# Sixteen questions on an antibody Fv and a viral nuclease

The target is a nuclease from Herelleviridae sp., and the binder is an antibody Fv made of a heavy chain (VH) and a light chain (VL).

Target sequence: MGRPEHYVEGYLVDECRRRGWWTAKFTSPGMRGVPDQIIVTPKRTCFVETKSDVGSVRRQQIRVITMMRRAGAHVYVAHTRADVDAIIEELSTYNQI

Starting design, with residues numbered sequentially along each chain: VH: QVQLQQPGAEVVKPGASVRLSCKASGYNFAGSWMNWVKQRPGQGLEWIGNIFPGSGFTNHNEKFKSKATLTADTSSSTAYMQLSSLTSDDSAVYYCARTTGSDQDVIYWGQGTTLTVSS VL: DVQMTQSPASLSVSVGETVTITCRASENIGFLLAWYQQKQGKSPQLLVYAVSILAAGVPSRFSGSGSGTQYSLKINSLQSEDFGSYYCQHNSISPWTFGSGTKLEIK

All structures here are modelled, and every verdict on binding is a computed one, drawn from how a structure prediction model rated the interface; nothing was measured.

1. What happens when VL N28, in CDR-L1, becomes aspartate (N28D)? This design is expected to be a much weaker binder, so the starting design stays the working design. N28 uses its side chain to hydrogen-bond to the backbone of the target's V54 and G55, and it also rests against V54. With D28 the model no longer settles on a trustworthy placement, so no new contacts can be read. One plausible reason is charge: the swap adds a negative side chain near the target's acidic D53.

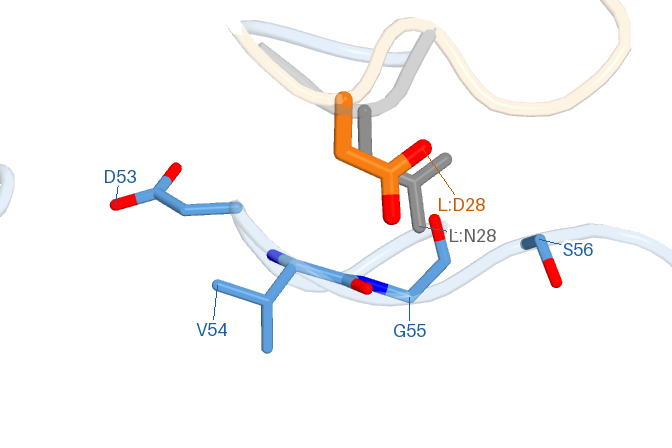
VL N28D laid onto the earlier design's pose, with the old side chain in gray, the new one in orange and the target's D53, V54, G55 and S56 in blue. Each close-up shows one of several predicted models, with close polar atoms joined by dashes; only those that persist from model to model count as bonds in the text.

2. What if two VL loops change together, F31I in CDR-L1 plus H90Y in CDR-L3? The pair is more likely to bind, by the model, and becomes the working design. F31 lies against the target's V57, I62, I65 and V77; I31 keeps only I62 and V77. H90 just grazes the target's H79, whereas Y90 makes a real contact with it. Elsewhere, VH D103 loses its salt bridge with the target's R69, while VH Q104 gains a hydrogen bond to that same residue. The fuller aromatic contact at H79 may help, but the swaps came together and neither can claim the gain.

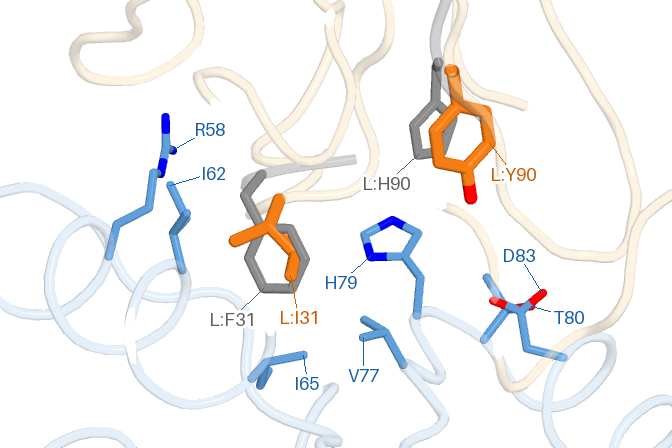
VL F31I and H90Y, with the target's R58, I62, I65, V77, H79, T80 and D83.

3. Does the new tyrosine need its hydroxyl, or will phenylalanine do (VL Y90F)? Phenylalanine comes out ahead in the prediction, and the swap is kept. Both rings lie against the target's H79, so the main contact survives. The hydroxyl made no hydrogen bond to the target in the model, so removing it may simply spare a polar group from being buried. The gain comes even though VH Q104 loses its hydrogen bond to the target's R69.

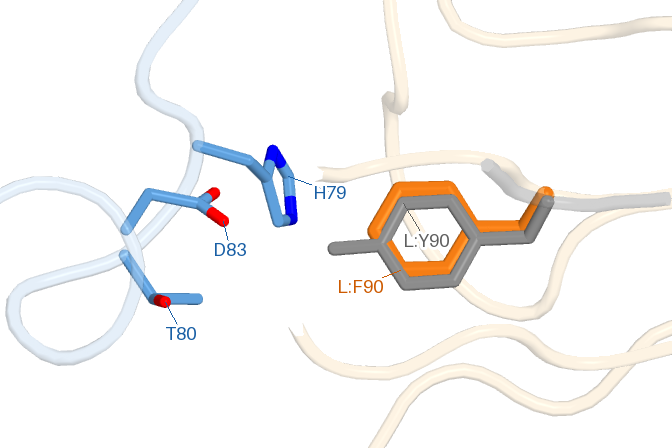
VL Y90F, with the target's H79, T80 and D83.

4. Can a glycine in CDR-L1 be given a greasy side chain (VL G30L)? This design is predicted to bind much more weakly, and the working design is unchanged. G30 only skims the target's S52, D53 and R58, while L30 reaches V77, a contact that looks favorable on paper. Around it, VH S55 no longer rests against the target's E89, and VL G68 loses a backbone hydrogen bond to R58. The added bulk may disturb the loop's fit, though the contacts alone don't account for so large a drop.

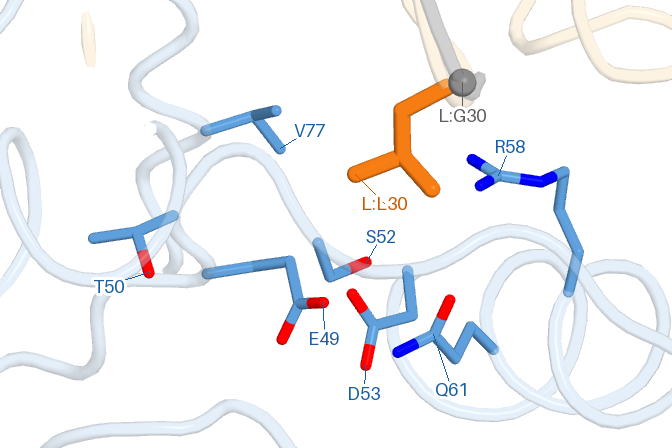
VL G30L, with the target's E49, T50, S52, D53, R58, Q61 and V77.

5. What do a larger side chain in CDR-L2 and a smaller one in CDR-L3 do together (VL V51F plus S92A)? The pair falls far behind in the prediction and is dropped. V51 touches the target's I62; F51 touches both I62 and R58. S92 sits at the edge of the target's D83, and A92 stays there too. The listed contacts therefore grow rather than shrink, and they don't explain the result. Nor can the blame be divided between the two swaps.

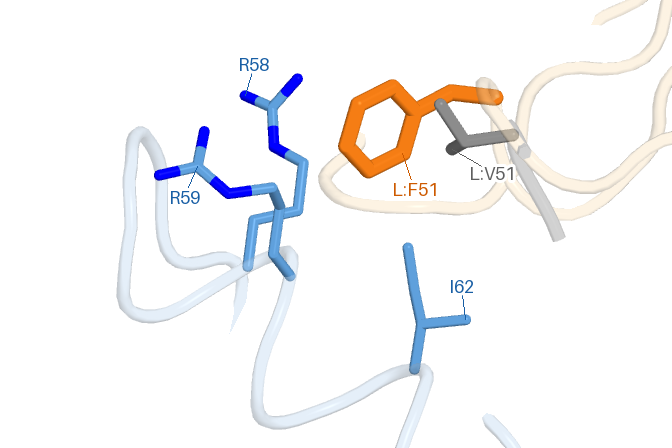
VL V51F, with the target's R58, R59 and I62.

6. How does the interface take a leucine in CDR-H3 along with a slightly shorter side chain in CDR-L2 (VH S102L plus VL I53V)? This design is less likely to bind, by the model, and the working design stands. S102 hydrogen-bonds to the target's H74, and L102 cannot, though its backbone still bonds to R69 and it gains contact with V75. V53 only skims the target's I62, which I53 touched firmly. VH G31 also loses its backbone hydrogen bond to Y94. Losing a polar partner for H74 may matter, but the swaps were made together.

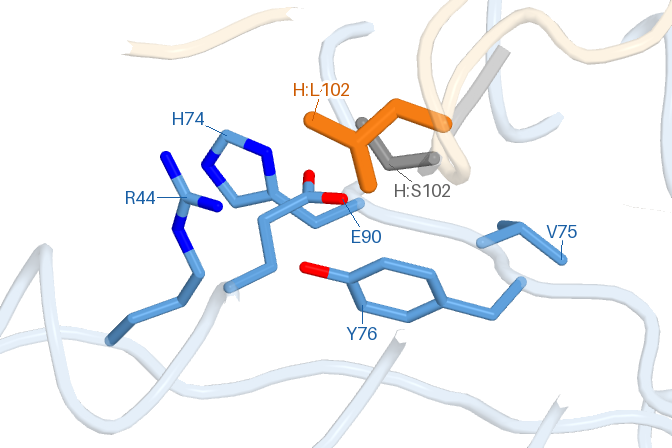
VH S102L, with the target's R44, H74, V75, Y76 and E90.

7. Would a lysine be welcome in CDR-L3, close to the target's acidic D83 (VL I93K)? The prediction says no: this design is expected to be a much weaker binder, and it is set aside. I93 rests against the target's A86 and I87, while its backbone hydrogen-bonds to D83. With K93 the model finds no placement it trusts. A likely reason is that a charged side chain replaces a greasy one beside nonpolar A86 and I87.

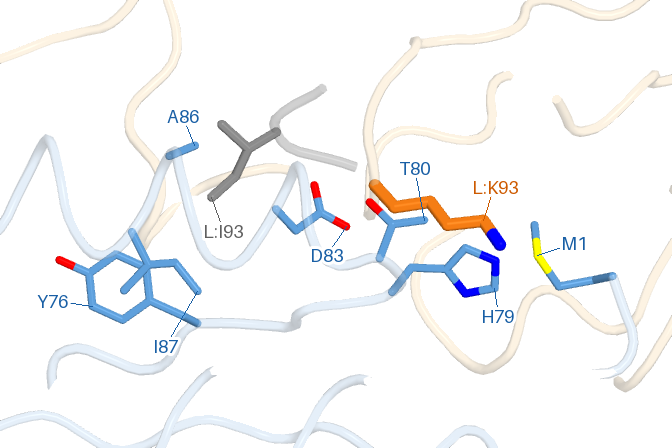
VL I93K laid onto the earlier design's pose, with the target's M1, Y76, H79, T80, D83, A86 and I87.

8. Is any greasy side chain enough at VL position 90 (F90L)? Leucine comes out behind in the prediction, so F90 remains. The phenylalanine lies against the target's H79; the leucine holds no lasting contact with the target. The missing aromatic ring may contribute, though this one lost contact need not be the whole story.

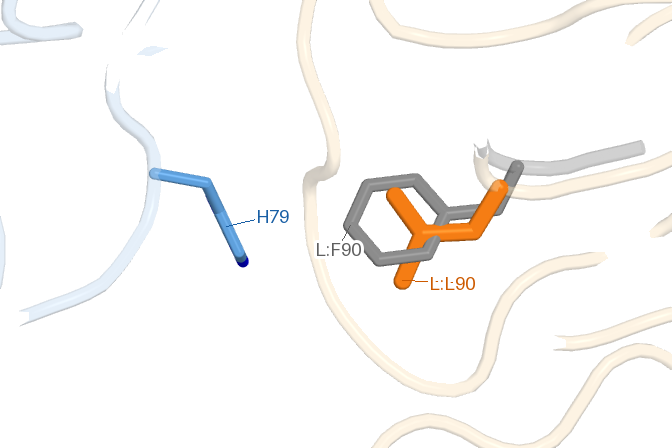
VL F90L, with the target's H79.

9. What does replacing a proline near the end of CDR-L3 do (VL P95Q)? This design is predicted to bind more tightly, and it becomes the working design. P95 has no lasting contact with the target, and Q95 only skims D83. The clearer changes lie elsewhere: VL S92 gains a hydrogen bond to D83, and VH F57 now reaches D85 and A86. Against that, VH D105 loses its salt bridge with R69, and VH G101 its backbone hydrogen bond to E90. A polar side chain may suit the edge of acidic D83, but the direct contact is too slight to settle the matter.

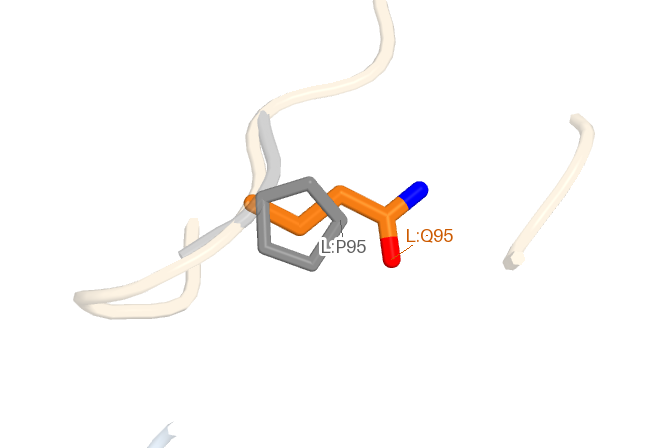
VL P95Q, where no target residue is close enough to be drawn.

10. Can two greasy contacts be trimmed at once, one in CDR-H2 and one in CDR-L1 (VH F52L plus VL I31V)? The pair comes out level with the working design, which is kept. F52 touches the target's E90 and T93; L52 touches E89 and E90. I31 touches I62, I65 and V77; V31 trades I65 for V57. All four side chains are nonpolar, which may be why little changes, although two opposite effects could also cancel out.

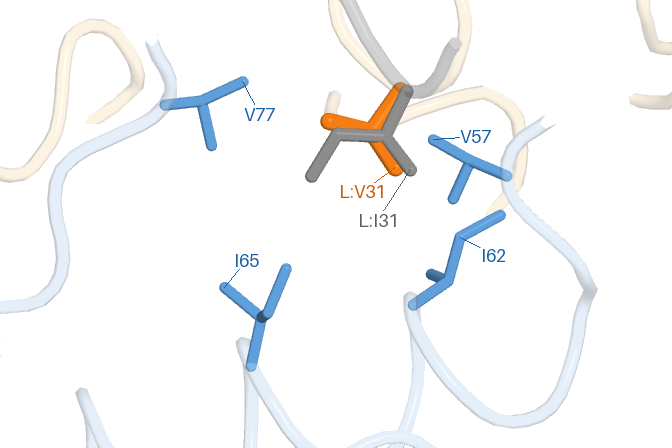
VL I31V, with the target's V57, I62, I65 and V77.

11. Does VH D103, in CDR-H3, need its negative charge (D103N)? By the model, this design is about as likely to bind as before, and the working design doesn't change. Both D103 and N103 rest against the target's R69. As the charge at 103 goes, the neighboring VH D105 forms a salt bridge with R69, which may make up for it.

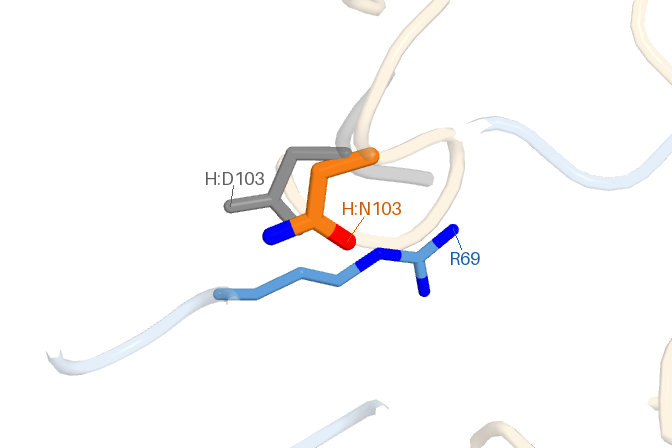
VH D103N, with the target's R69.

12. What if VL position 90 becomes small and polar (F90S)? The predicted binding is roughly unchanged, and F90 stays. S90 has no lasting contact with the target, and VL E27 also lets go of H79. So serine gives up the H79 contact just as leucine did, yet without leucine's predicted penalty, albeit in a working design that now carries Q95. Perhaps a small polar residue tolerates being left without a partner better than a greasy one.

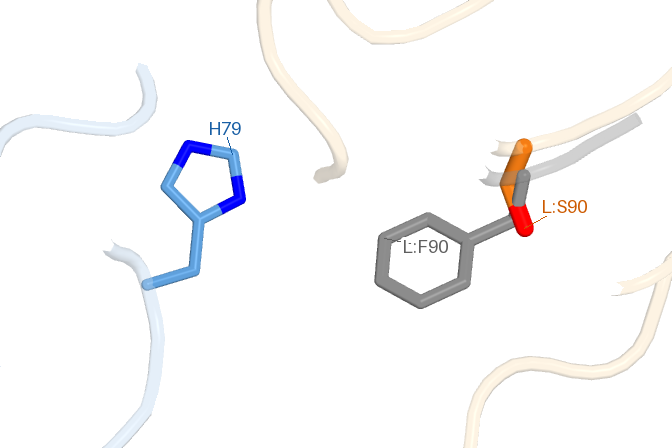
VL F90S, with the target's H79.

13. How much does one methylene group matter in CDR-L2 (VL I53V, now alone)? Hardly at all: the design is expected to bind about as well, and the swap is not adopted. I53 rests against the target's I62, while V53 merely skims I62, T66 and R70. The two side chains are similarly nonpolar, which may explain the tie. It also hints that S102L carried more of the earlier pair's loss, though the working design has changed since.

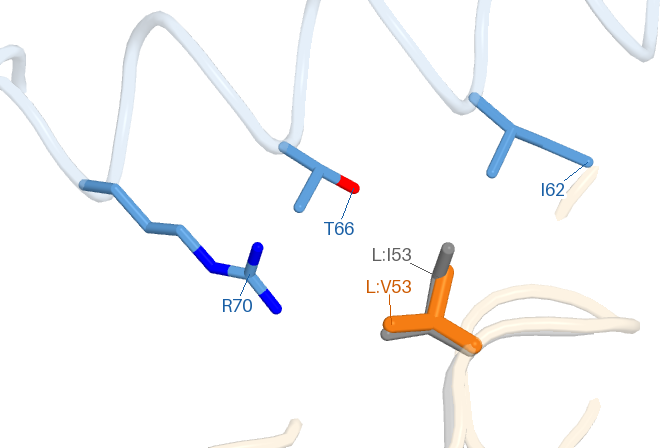
VL I53V, with the target's I62, T66 and R70.

14. Does adding a hydroxyl to VH F57, in CDR-H2, help beside the target's acidic residues (F57Y)? It brings no clear change in the prediction, and the working design stands. F57 touches D85, A86 and E89; Y57 keeps only E89. The ring is retained, which may be enough to hold the result level.

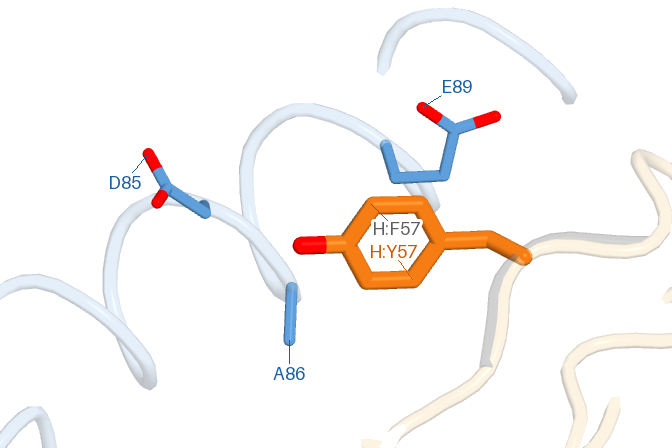
VH F57Y, with the target's D85, A86 and E89.

15. Is the hydrogen bond from VL Y49, a framework residue just ahead of CDR-L2, worth keeping (Y49H)? Losing it makes little difference, by the model, and Y49 is retained. Y49 bonds to the target's R70, and H49 has no lasting contact. Nearby, VL I53 picks up contact with T66, which may offset part of the loss.

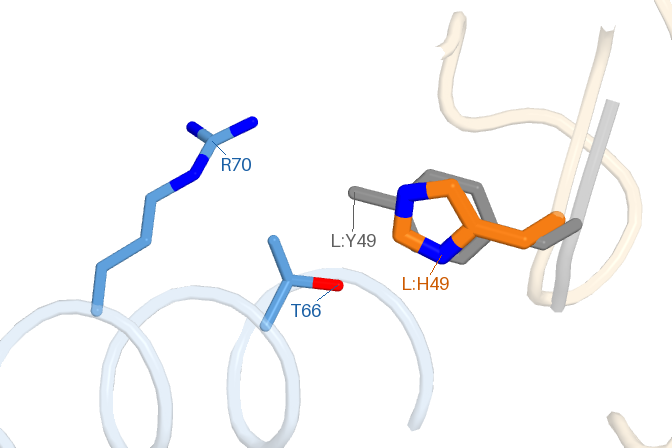
VL Y49H, with the target's T66 and R70.

16. Would a differently branched side chain at VL position 53 reach further (I53L)? It does, yet the design only matches the working design in the prediction, and I53 stays. L53 touches the target's T66 as well as I62, while VL I31 loses I65. One nonpolar contact is gained and another lost, which fits an even result.

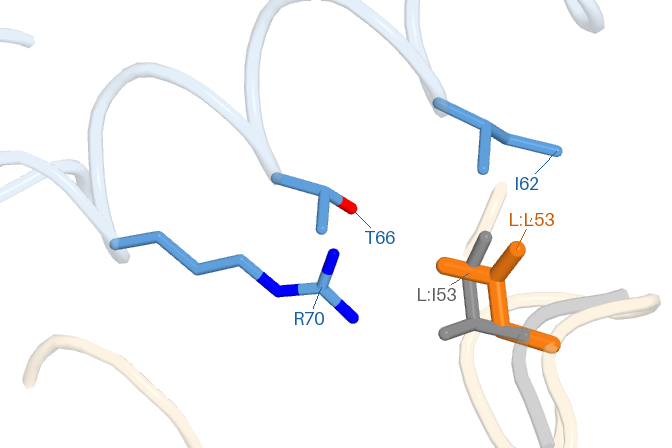
VL I53L, with the target's I62, T66 and R70.

The best design overall is therefore the one reached with P95Q. It differs from the start by F31I, H90F and P95Q, all in VL, and is predicted to be a far stronger binder than the starting design.

Final design: VH: QVQLQQPGAEVVKPGASVRLSCKASGYNFAGSWMNWVKQRPGQGLEWIGNIFPGSGFTNHNEKFKSKATLTADTSSSTAYMQLSSLTSDDSAVYYCARTTGSDQDVIYWGQGTTLTVSS VL: DVQMTQSPASLSVSVGETVTITCRASENIGILLAWYQQKQGKSPQLLVYAVSILAAGVPSRFSGSGSGTQYSLKINSLQSEDFGSYYCQFNSISQWTFGSGTKLEIK

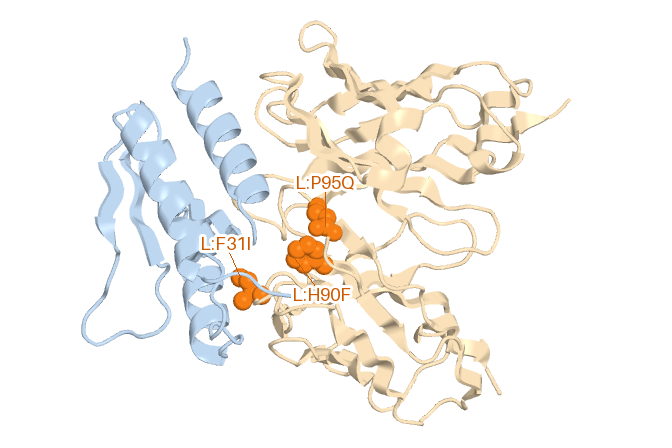
The whole final complex, with the target in pale blue, the binder in pale orange and the side chains that differ from the start as orange spheres.

What does this target want from a binder? The predictions favor a greasy VL side chain at 93 against A86 and I87, and they speak strongly against lysine there. At VL 31 and 53, medium-sized nonpolar side chains sit against I62 and its neighbors, and their exact shape seems to matter little. VL 28 favors neutral asparagine over aspartate, and VL 30 favors glycine over leucine. At VL 90, phenylalanine beats tyrosine and leucine, but serine's tie means that contact with H79 is not strictly required. Glutamine is favored over proline at VL 95, for reasons the contacts leave unclear.

On VH, an acidic or polar CDR-H3 suits R69, and the charge at 103 can be spared while D105 is there to take over. Positions 52 and 57 favor nonpolar or aromatic side chains, with some freedom of choice. Two cautions rest on paired swaps and are less certain: avoid leucine at VH 102, and avoid enlarging VL 51 while trimming VL 92.